Scientist: The target is the BppU N-terminal domain-containing protein from Lactobacillus, and the binder is a nanobody. Both chains are numbered sequentially.
Target sequence: MINRIILDLSKKNNSLNEIIRLRQGENNSTEIQATVTANNQVYDLGGSAVELHMKKPDYEVYVEKATINNNEIICKLTSDAVKFAGKATAYFQITNKNSVVTTEDFKLDILPALNPVKKKDPNEPQPIDLQILK
Starting nanobody: QVQLQESGGGLVQAGGSLRLSCAASGNIFSRLPMGWYRQAPGKEREFVASILRLGDTFYADSVKGRFTISRDNAKNTVYLQMNSLKPEDTAVYYCAVVQREFGSDDGLYRYWGQGTQVTVSS

The two are predicted to dock like this:
Amino acid sequence: MINRIILDLSKKNNSLNEIIRLRQGENNSTEIQATVTANNQVYDLGGSAVELHMKKPDYEVYVEKATINNNEIICKLTSDAVKFAGKATAYFQITNKNSVVTTEDFKLDILPALNPVKKKDPNEPQPIDLQILK
Amino acid sequence: QVQLQESGGGLVQAGGSLRLSCAASGNIFSRLPMGWYRQAPGKEREFVASILRLGDTFYADSVKGRFTISRDNAKNTVYLQMNSLKPEDTAVYYCAVVQREFGSDDGLYRYWGQGTQVTVSS
Repeated sequence: MINRIILDLSKKNNSLNEIIRLRQGENNSTEIQATVTANNQVYDLGGSAVELHMKKPDYEVYVEKATINNNEIICKLTSDAVKFAGKATAYFQITNKNSVVTTEDFKLDILPALNPVKKKDPNEPQPIDLQILK
Repeated sequence: QVQLQESGGGLVQAGGSLRLSCAASGNIFSRLPMGWYRQAPGKEREFVASILRLGDTFYADSVKGRFTISRDNAKNTVYLQMNSLKPEDTAVYYCAVVQREFGSDDGLYRYWGQGTQVTVSS
């Protein structure tokens, strides 16, 4: 699932981005493609390193490397990023030898993982109790 | 909140080496970008090197190839290995950490250490 967002460096109460929704425990299946703006113009990412910084639902901060392709930030969320269900807040940190800048925050909603339904051996019993717990 | 302590400075002859250390205290330092700046007498403080949480590094052109920055996230410590030192490298070297709080419009906060003197004699 590709999520295209626009993130501003000025942080002038720009909250036009939709909340990114995904499911707990997914690995590299959710991709963020971000365009960065400053002063109403696209910001040049050339020569920069980009990190995703995320406050996870357990309030721990998670950091993950992002890449740059065609002057867009490309970030594939790992299972470690989405380990816990709930609301998360993130931003991208953009660093080069002259500066460190950060984008405005964007929001994620990590939906609870359903109990996995294994493909059954026809002779194995279904663990019914997992269906009742939540 | 953030406290930084530099060490490893001193007097060295040109061509020599020194290793600077910067120990950081407080919460969540292993996630912060860390770096080194320097200030020679009568000059403005200038960037030397930085290292990101995930290992990316940046160097000023004047030190590239001679200085190496590294970090030990378990110890919340950053190192600057300075080789082939020149008299022009004489300065007070400052450790710095950059922090950004979630939900803040205030942008980035930069915290400075007290500095350690490096003197390179000719």

Colleague: Everything here, structures and binding effects alike, is computed; nothing was measured.

Scientist: The first candidate is Y109K, in CDR3. Tyr109 has no steady contact with the target. Does the mutation make the predicted association less stable?

Colleague: Yes, much less stable by prediction, so the starting design remains the running best. Lys109 comes with no reliable modelled placement. The contacts don't explain the drop, since Tyr109 wasn't touching the target to begin with.

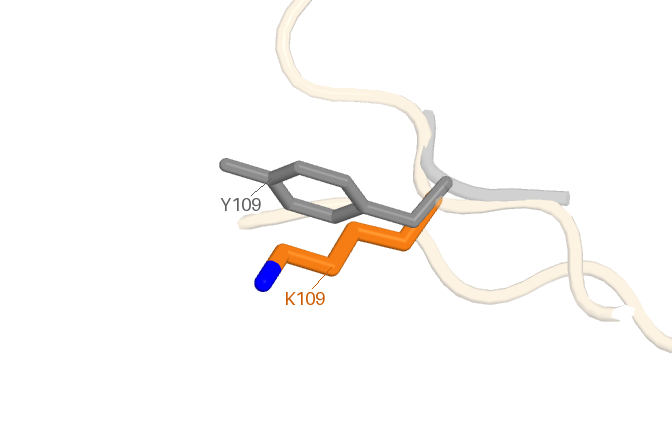
Close-up of Y109K laid onto the earlier design's pose, with the old side chain gray, the new one orange and no target residue close enough to be drawn. These views use one predicted model apiece and draw its polar contacts as dashes; the text goes by what most predictions agree on, which may be fewer bonds.

Scientist: Next is R31G, in CDR1. Arg31 forms a salt bridge with the target's Glu60, and its side chain hydrogen-bonds to the backbone of Val61 and rests against that residue. Does the variant gain or lose predicted affinity?

Colleague: It is predicted to gain affinity, so R31G is carried forward. Gly31 only grazes the target's His53, Val63 and Gln93. The contacts don't account for the gain: a salt bridge disappears and nothing comparable replaces it.

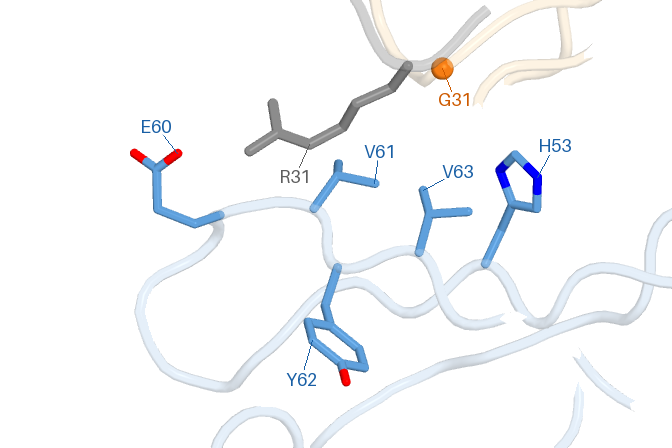
Close-up of R31G with the target's His53, Glu60, Val61, Tyr62 and Val63.

Scientist: Now R100L, in CDR3. Arg100 has a salt bridge with the target's Asp105, hydrogen bonds to Thr102 and the backbone of Thr103, and packing against Tyr91 and Thr102. The target's Lys11, also positive, is nearby. Should this mutation go into the affinity-maturation round?

Colleague: No; it is predicted to undermine binding badly, and the running best is unchanged. Leu100 has no dependable modelled position. Leucine has no charge with which to answer Asp105, which is probably part of the problem.

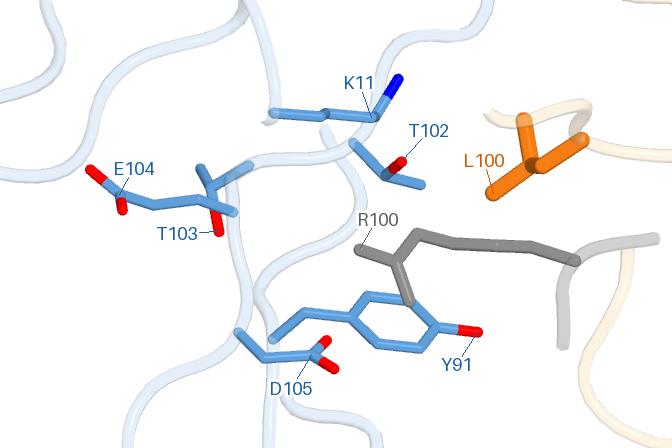
Close-up of R100L laid onto the earlier design's pose, with the target's Lys11, Tyr91, Thr102, Thr103, Glu104 and Asp105.

Scientist: Same residue, same contacts at stake, but isoleucine: R100I. Is it expected to be affinity-enhancing or affinity-reducing?

Colleague: Strongly reducing, by prediction, so R100I is dropped. Ile100 can't be placed with confidence either. Like leucine, it is greasy and uncharged, so the same inference applies.

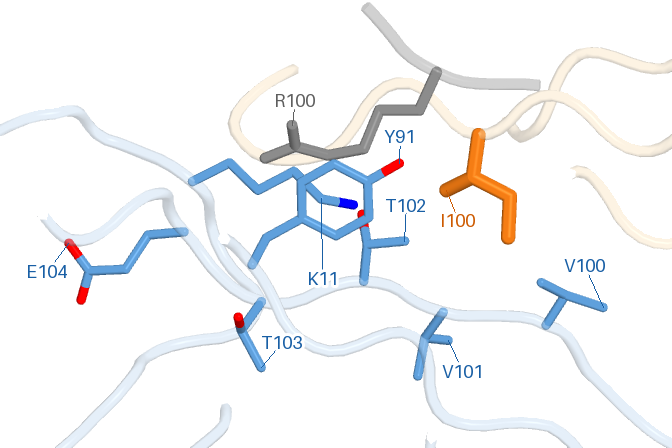
Close-up of R100I laid onto the earlier design's pose, with the target's Lys11, Tyr91, Val100, Val101, Thr102, Thr103 and Glu104.

Scientist: Then V98T, also in CDR3. Val98 just brushes the target's Val100. What does the mutation do to the predicted strength of the complex?

Colleague: It weakens it, so Val98 stays. Thr98 makes no steady contact, and two contacts vanish elsewhere: Phe47 with the target's Lys97, and Leu108 with its Val101. Threonine is about valine's size but more polar, which may suit the greasy neighborhood of Val100 less well.

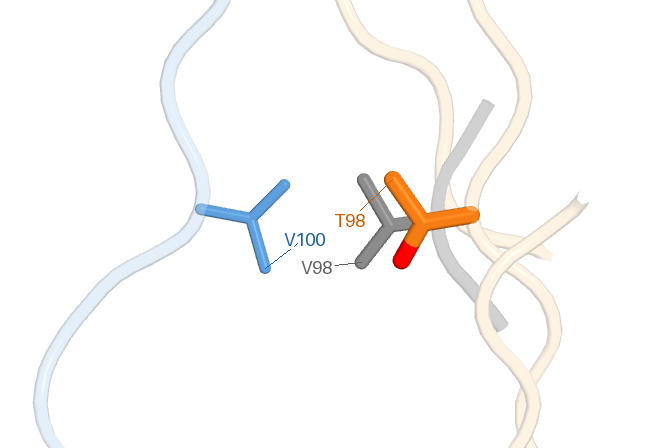
Close-up of V98T with the target's Val100.

Scientist: A double mutation in CDR2: L54E/F58Y. Leu54 makes a backbone hydrogen bond to the target's Glu51 and lies against Glu51, Val63, Glu64 and Lys65. Phe58 covers Ala49, Thr95, Asn96 and Lys97. Does the pair damage predicted binding?

Colleague: It does, severely, and neither change is kept. Neither new residue has a trustworthy modelled position. Glu54 would put a negative charge near the target's Glu51 and Glu64, a plausible source of trouble, but this candidate can't separate the two mutations.

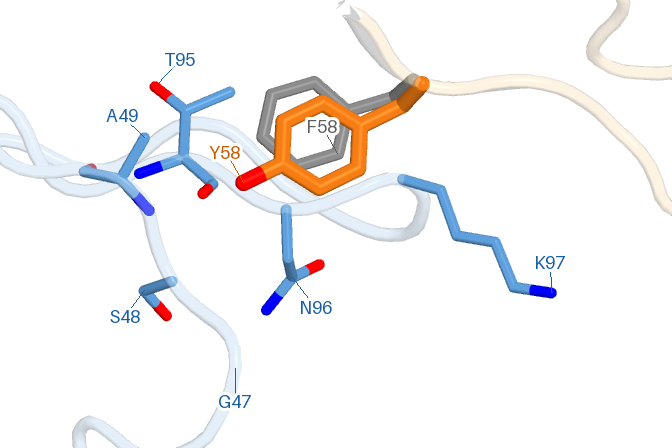
Close-up of F58Y, from the L54E/F58Y candidate, laid onto the earlier design's pose, with the target's Gly47, Ser48, Ala49, Thr95, Asn96 and Lys97.

Scientist: Back to Arg100, with its salt bridge to Asp105 and its hydrogen bonds to Thr102 and Thr103. R100N swaps in a polar side chain. Is the predicted association less stable?

Colleague: Yes, far less stable in the prediction, and Arg100 stays. Asn100 has no clear modelled placement. Polarity alone doesn't seem to be enough: asparagine is shorter than arginine and carries no charge to pair with Asp105.

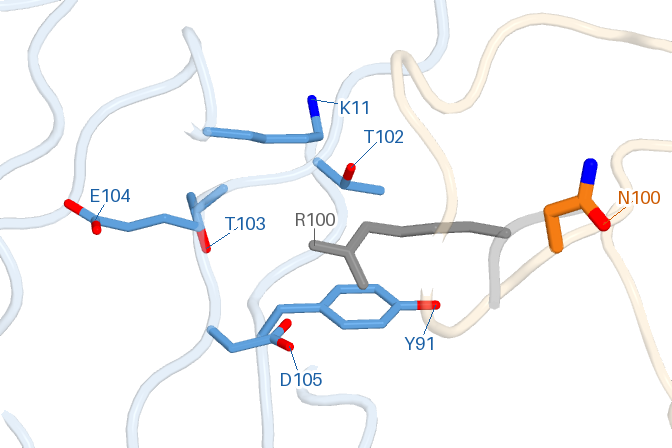
Close-up of R100N with the target's Lys11, Tyr91, Thr102, Thr103, Glu104 and Asp105.

Scientist: D56W, in CDR2. Asp56 sits against the target's Ala49 and forms a salt bridge with its Lys65. Does tryptophan gain or lose predicted affinity?

Colleague: It is predicted to lose affinity, so Asp56 remains. Trp56 still packs against Ala49 and Lys65, but the salt bridge is gone, as is Leu108's contact with the target's Val101. The likely reason is that tryptophan's bulk doesn't make up for the lost charge pairing.

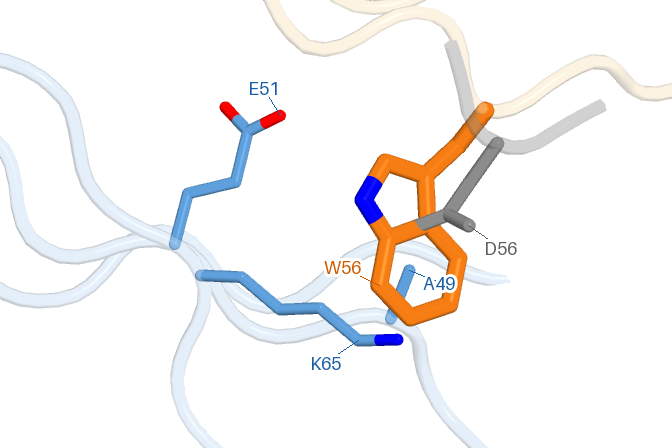
Close-up of D56W with the target's Ala49, Glu51 and Lys65.

Scientist: G103Y, in CDR3. Gly103 makes a backbone hydrogen bond to the target's Asp105. Should tyrosine go into the affinity-maturation round?

Colleague: No; the prediction is a large loss of binding, and Gly103 is retained. Tyr103 can't be positioned reliably. A big aromatic side chain may simply not fit where glycine has none.

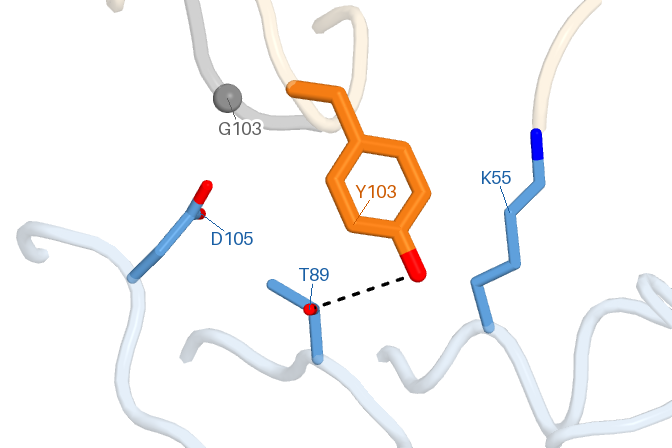
Close-up of G103Y with the target's Lys55, Thr89 and Asp105.

Scientist: Another pair: P33D/L108E. Pro33, in CDR1, packs against the target's Gln93 and Val100. Leu108, in CDR3, covers Val100, Val101 and Thr102. Is the pair expected to enhance or reduce affinity?

Colleague: To reduce it greatly, by prediction; both original residues stay. Neither acid has a reliable modelled position. Two negative charges replace greasy side chains beside the target's valines, a likely mismatch, though the blame can't be divided between them.

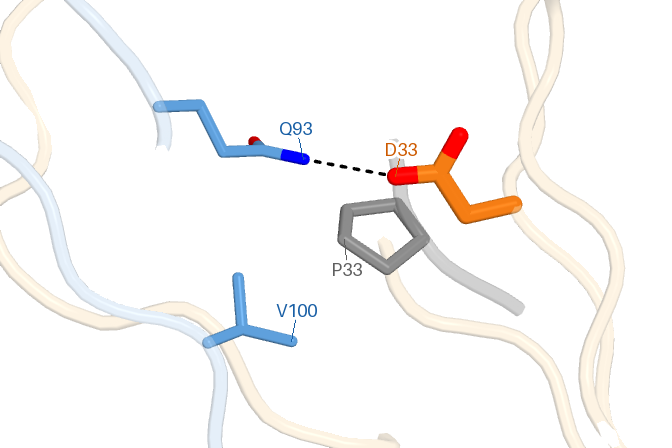
Close-up of P33D, from the P33D/L108E candidate, with the target's Gln93 and Val100.

Scientist: L54P puts at stake Leu54's backbone hydrogen bond to Glu51 and its packing on Glu51, Val63, Glu64 and Lys65. What happens to the predicted strength of the complex?

Colleague: It drops sharply, so Leu54 stays. Pro54 has no dependable modelled placement. Proline is smaller than leucine and probably fills this patch less well.

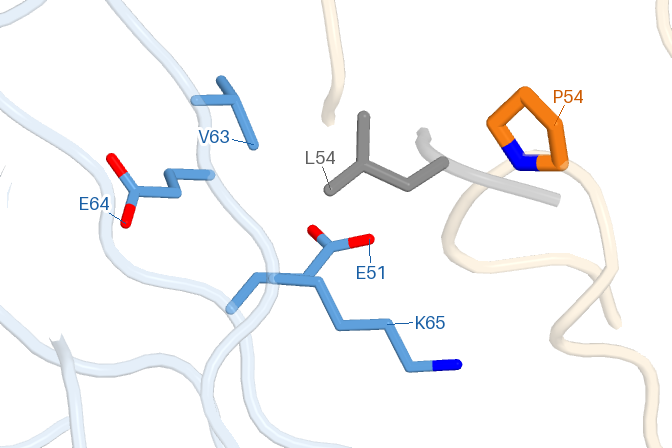
Close-up of L54P laid onto the earlier design's pose, with the target's Glu51, Val63, Glu64 and Lys65.

Scientist: The same mutation with a partner: L54P/G107E. Leu54's contacts are as before, and Gly107, in CDR3, only skims the target's Lys11. Does this pair damage predicted binding?

Colleague: It does; predicted binding suffers, and neither mutation is adopted. Pro54 and Glu107 both lack steady contacts, and the whole pose shifts. Pro33 moves from Gln93 and Val100 to the target's His53 and Val63, Phe47 gains Thr95, and Leu52 loses Glu51. Losing Leu54's contacts may contribute, but G107E's share is unknown.

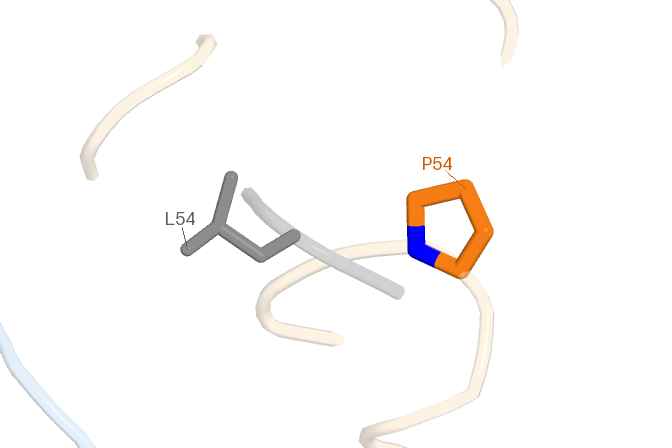
Close-up of L54P, from the L54P/G107E candidate, with the old binder laid onto the new pose and no target residue close enough to be drawn.

Scientist: L108P, in CDR3. Leu108 packs against the target's Val100, Val101 and Thr102. Does proline make the predicted association less stable?

Colleague: No, it is predicted to become more stable, and L108P joins R31G in the running best. Pro108 itself keeps only Thr102, while Val98 now packs against Val100. Proline is still nonpolar, which fits the site, but these contacts don't clearly explain the improvement.

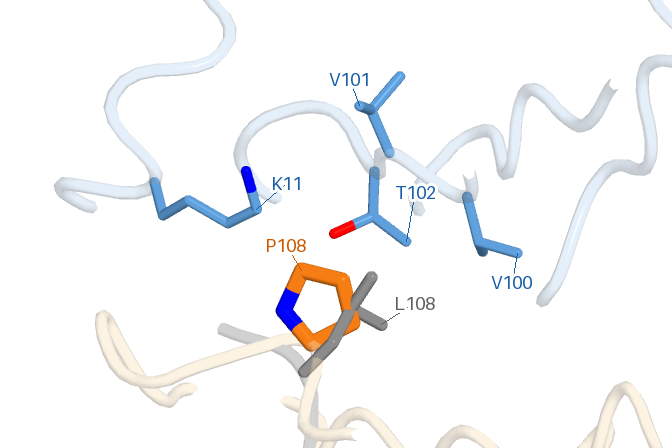
Close-up of L108P with the target's Lys11, Val100, Val101 and Thr102.

Scientist: P33V, in CDR1. Pro33 touches the target's Gln93 and Val100. Does valine gain or lose predicted affinity?

Colleague: It is predicted to gain affinity, so P33V is carried forward. Val33 keeps Val100 but not Gln93. New hydrogen bonds link Ser30 to the target's His53 and, through the binder's backbone, Gly31 to Gln93 and Tyr59 to Lys97. Asp56 is no longer close to the like-charged Glu51. Against that, Arg100's hydrogen bond to Thr102 and Pro108's packing there are lost. A greasy valine facing Val100 is a reasonable match.

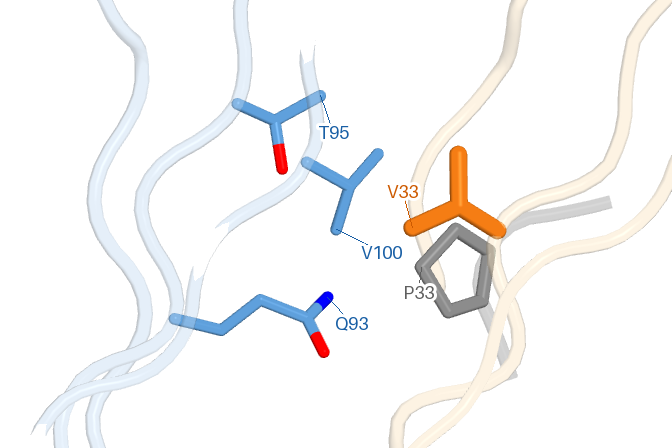
Close-up of P33V with the target's Gln93, Thr95 and Val100.

Scientist: A pair again: G31R/R53Y. Gly31 has that backbone hydrogen bond to Gln93, and Arg53, in CDR2, lightly touches the target's Glu51. Should both go into the affinity-maturation round?

Colleague: Yes; together they are predicted to boost binding, and both are carried forward. Arg31's side chain hydrogen-bonds to the backbone of Val61 and packs against Val61 and Val63, with no salt bridge to Glu60 this time. Tyr53 makes a backbone hydrogen bond to Glu51 and packs on Val63. Arg100 regains Thr102 and adds a backbone hydrogen bond to Tyr91. Pro108 trades Val101 for Thr102, and Ser30 loses His53 and Val61. Tyrosine's aromatic ring may suit Val63, but the pair can't be split.

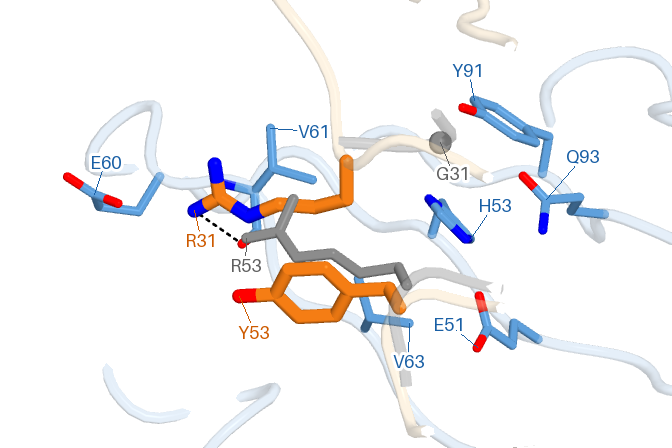
Close-up of G31R/R53Y with the target's Glu51, His53, Glu60, Val61, Val63, Tyr91 and Gln93.

Scientist: L54Y, with the same Leu54 contacts at stake. Is it expected to be affinity-enhancing or affinity-reducing?

Colleague: Reducing, by prediction, so Leu54 stays. Tyr54 keeps the backbone hydrogen bond to Glu51, adds a side-chain one to the backbone of Val63, and still packs on Val63, Glu64 and Lys65. It loses packing on Glu51, and Arg100 loses its hydrogen bond to Thr102. Tyrosine may be too large here, though the contacts leave that uncertain.

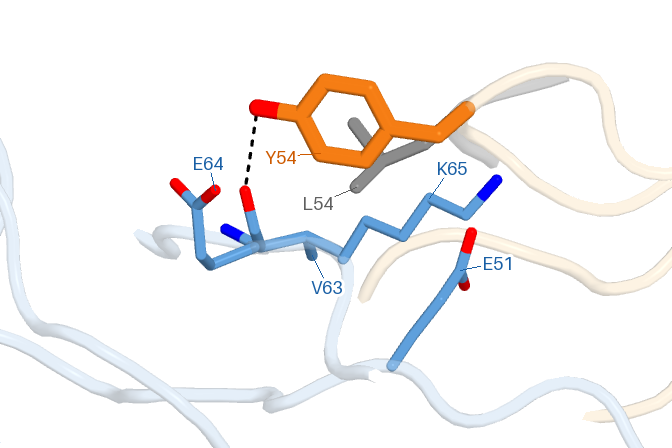
Close-up of L54Y with the target's Glu51, Val63, Glu64 and Lys65.

Scientist: So which design is the overall best?

Colleague: The one carrying P33V, R53Y and L108P, with Arg31 back as it began. It is predicted to bind far better than the start.
Final nanobody: QVQLQESGGGLVQAGGSLRLSCAASGNIFSRLVMGWYRQAPGKEREFVASILYLGDTFYADSVKGRFTISRDNAKNTVYLQMNSLKPEDTAVYYCAVVQREFGSDDGPYRYWGQGTQVTVSS

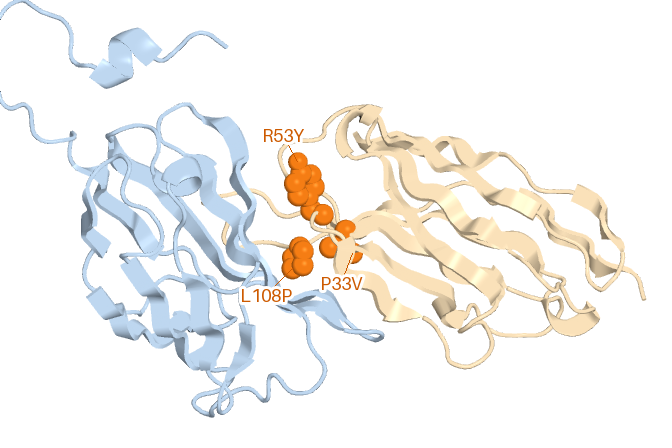
The whole final complex, with the target pale blue, the binder pale orange and the side chains that differ from the start shown as orange spheres.

Scientist: What does this target want from a binder?

Colleague: The predictions favor a long, positive side chain at 100, reaching Asp105, Thr102 and Thr103; leucine, isoleucine and asparagine all fail there. They favor leucine at 54, where proline and tyrosine both lose ground and glutamate fails in a pair. Position 56 wants a negative charge for Lys65, not aromatic bulk. Position 103 favors glycine over tyrosine.

Around the target's Val100, small greasy residues do best: valine at 33 and 98, proline at 108. Threonine at 98 is worse, and acids at 33 and 108 fail together.

Position 31 is less settled. Glycine beats arginine in the starting design, yet arginine returns successfully alongside Tyr53, so its value may depend on its surroundings. Phe58 and Phe102 cover broad patches, but Phe58 is tested only in a pair and Phe102 not at all. Lysine at 109 is best avoided, even though the contacts don't show why.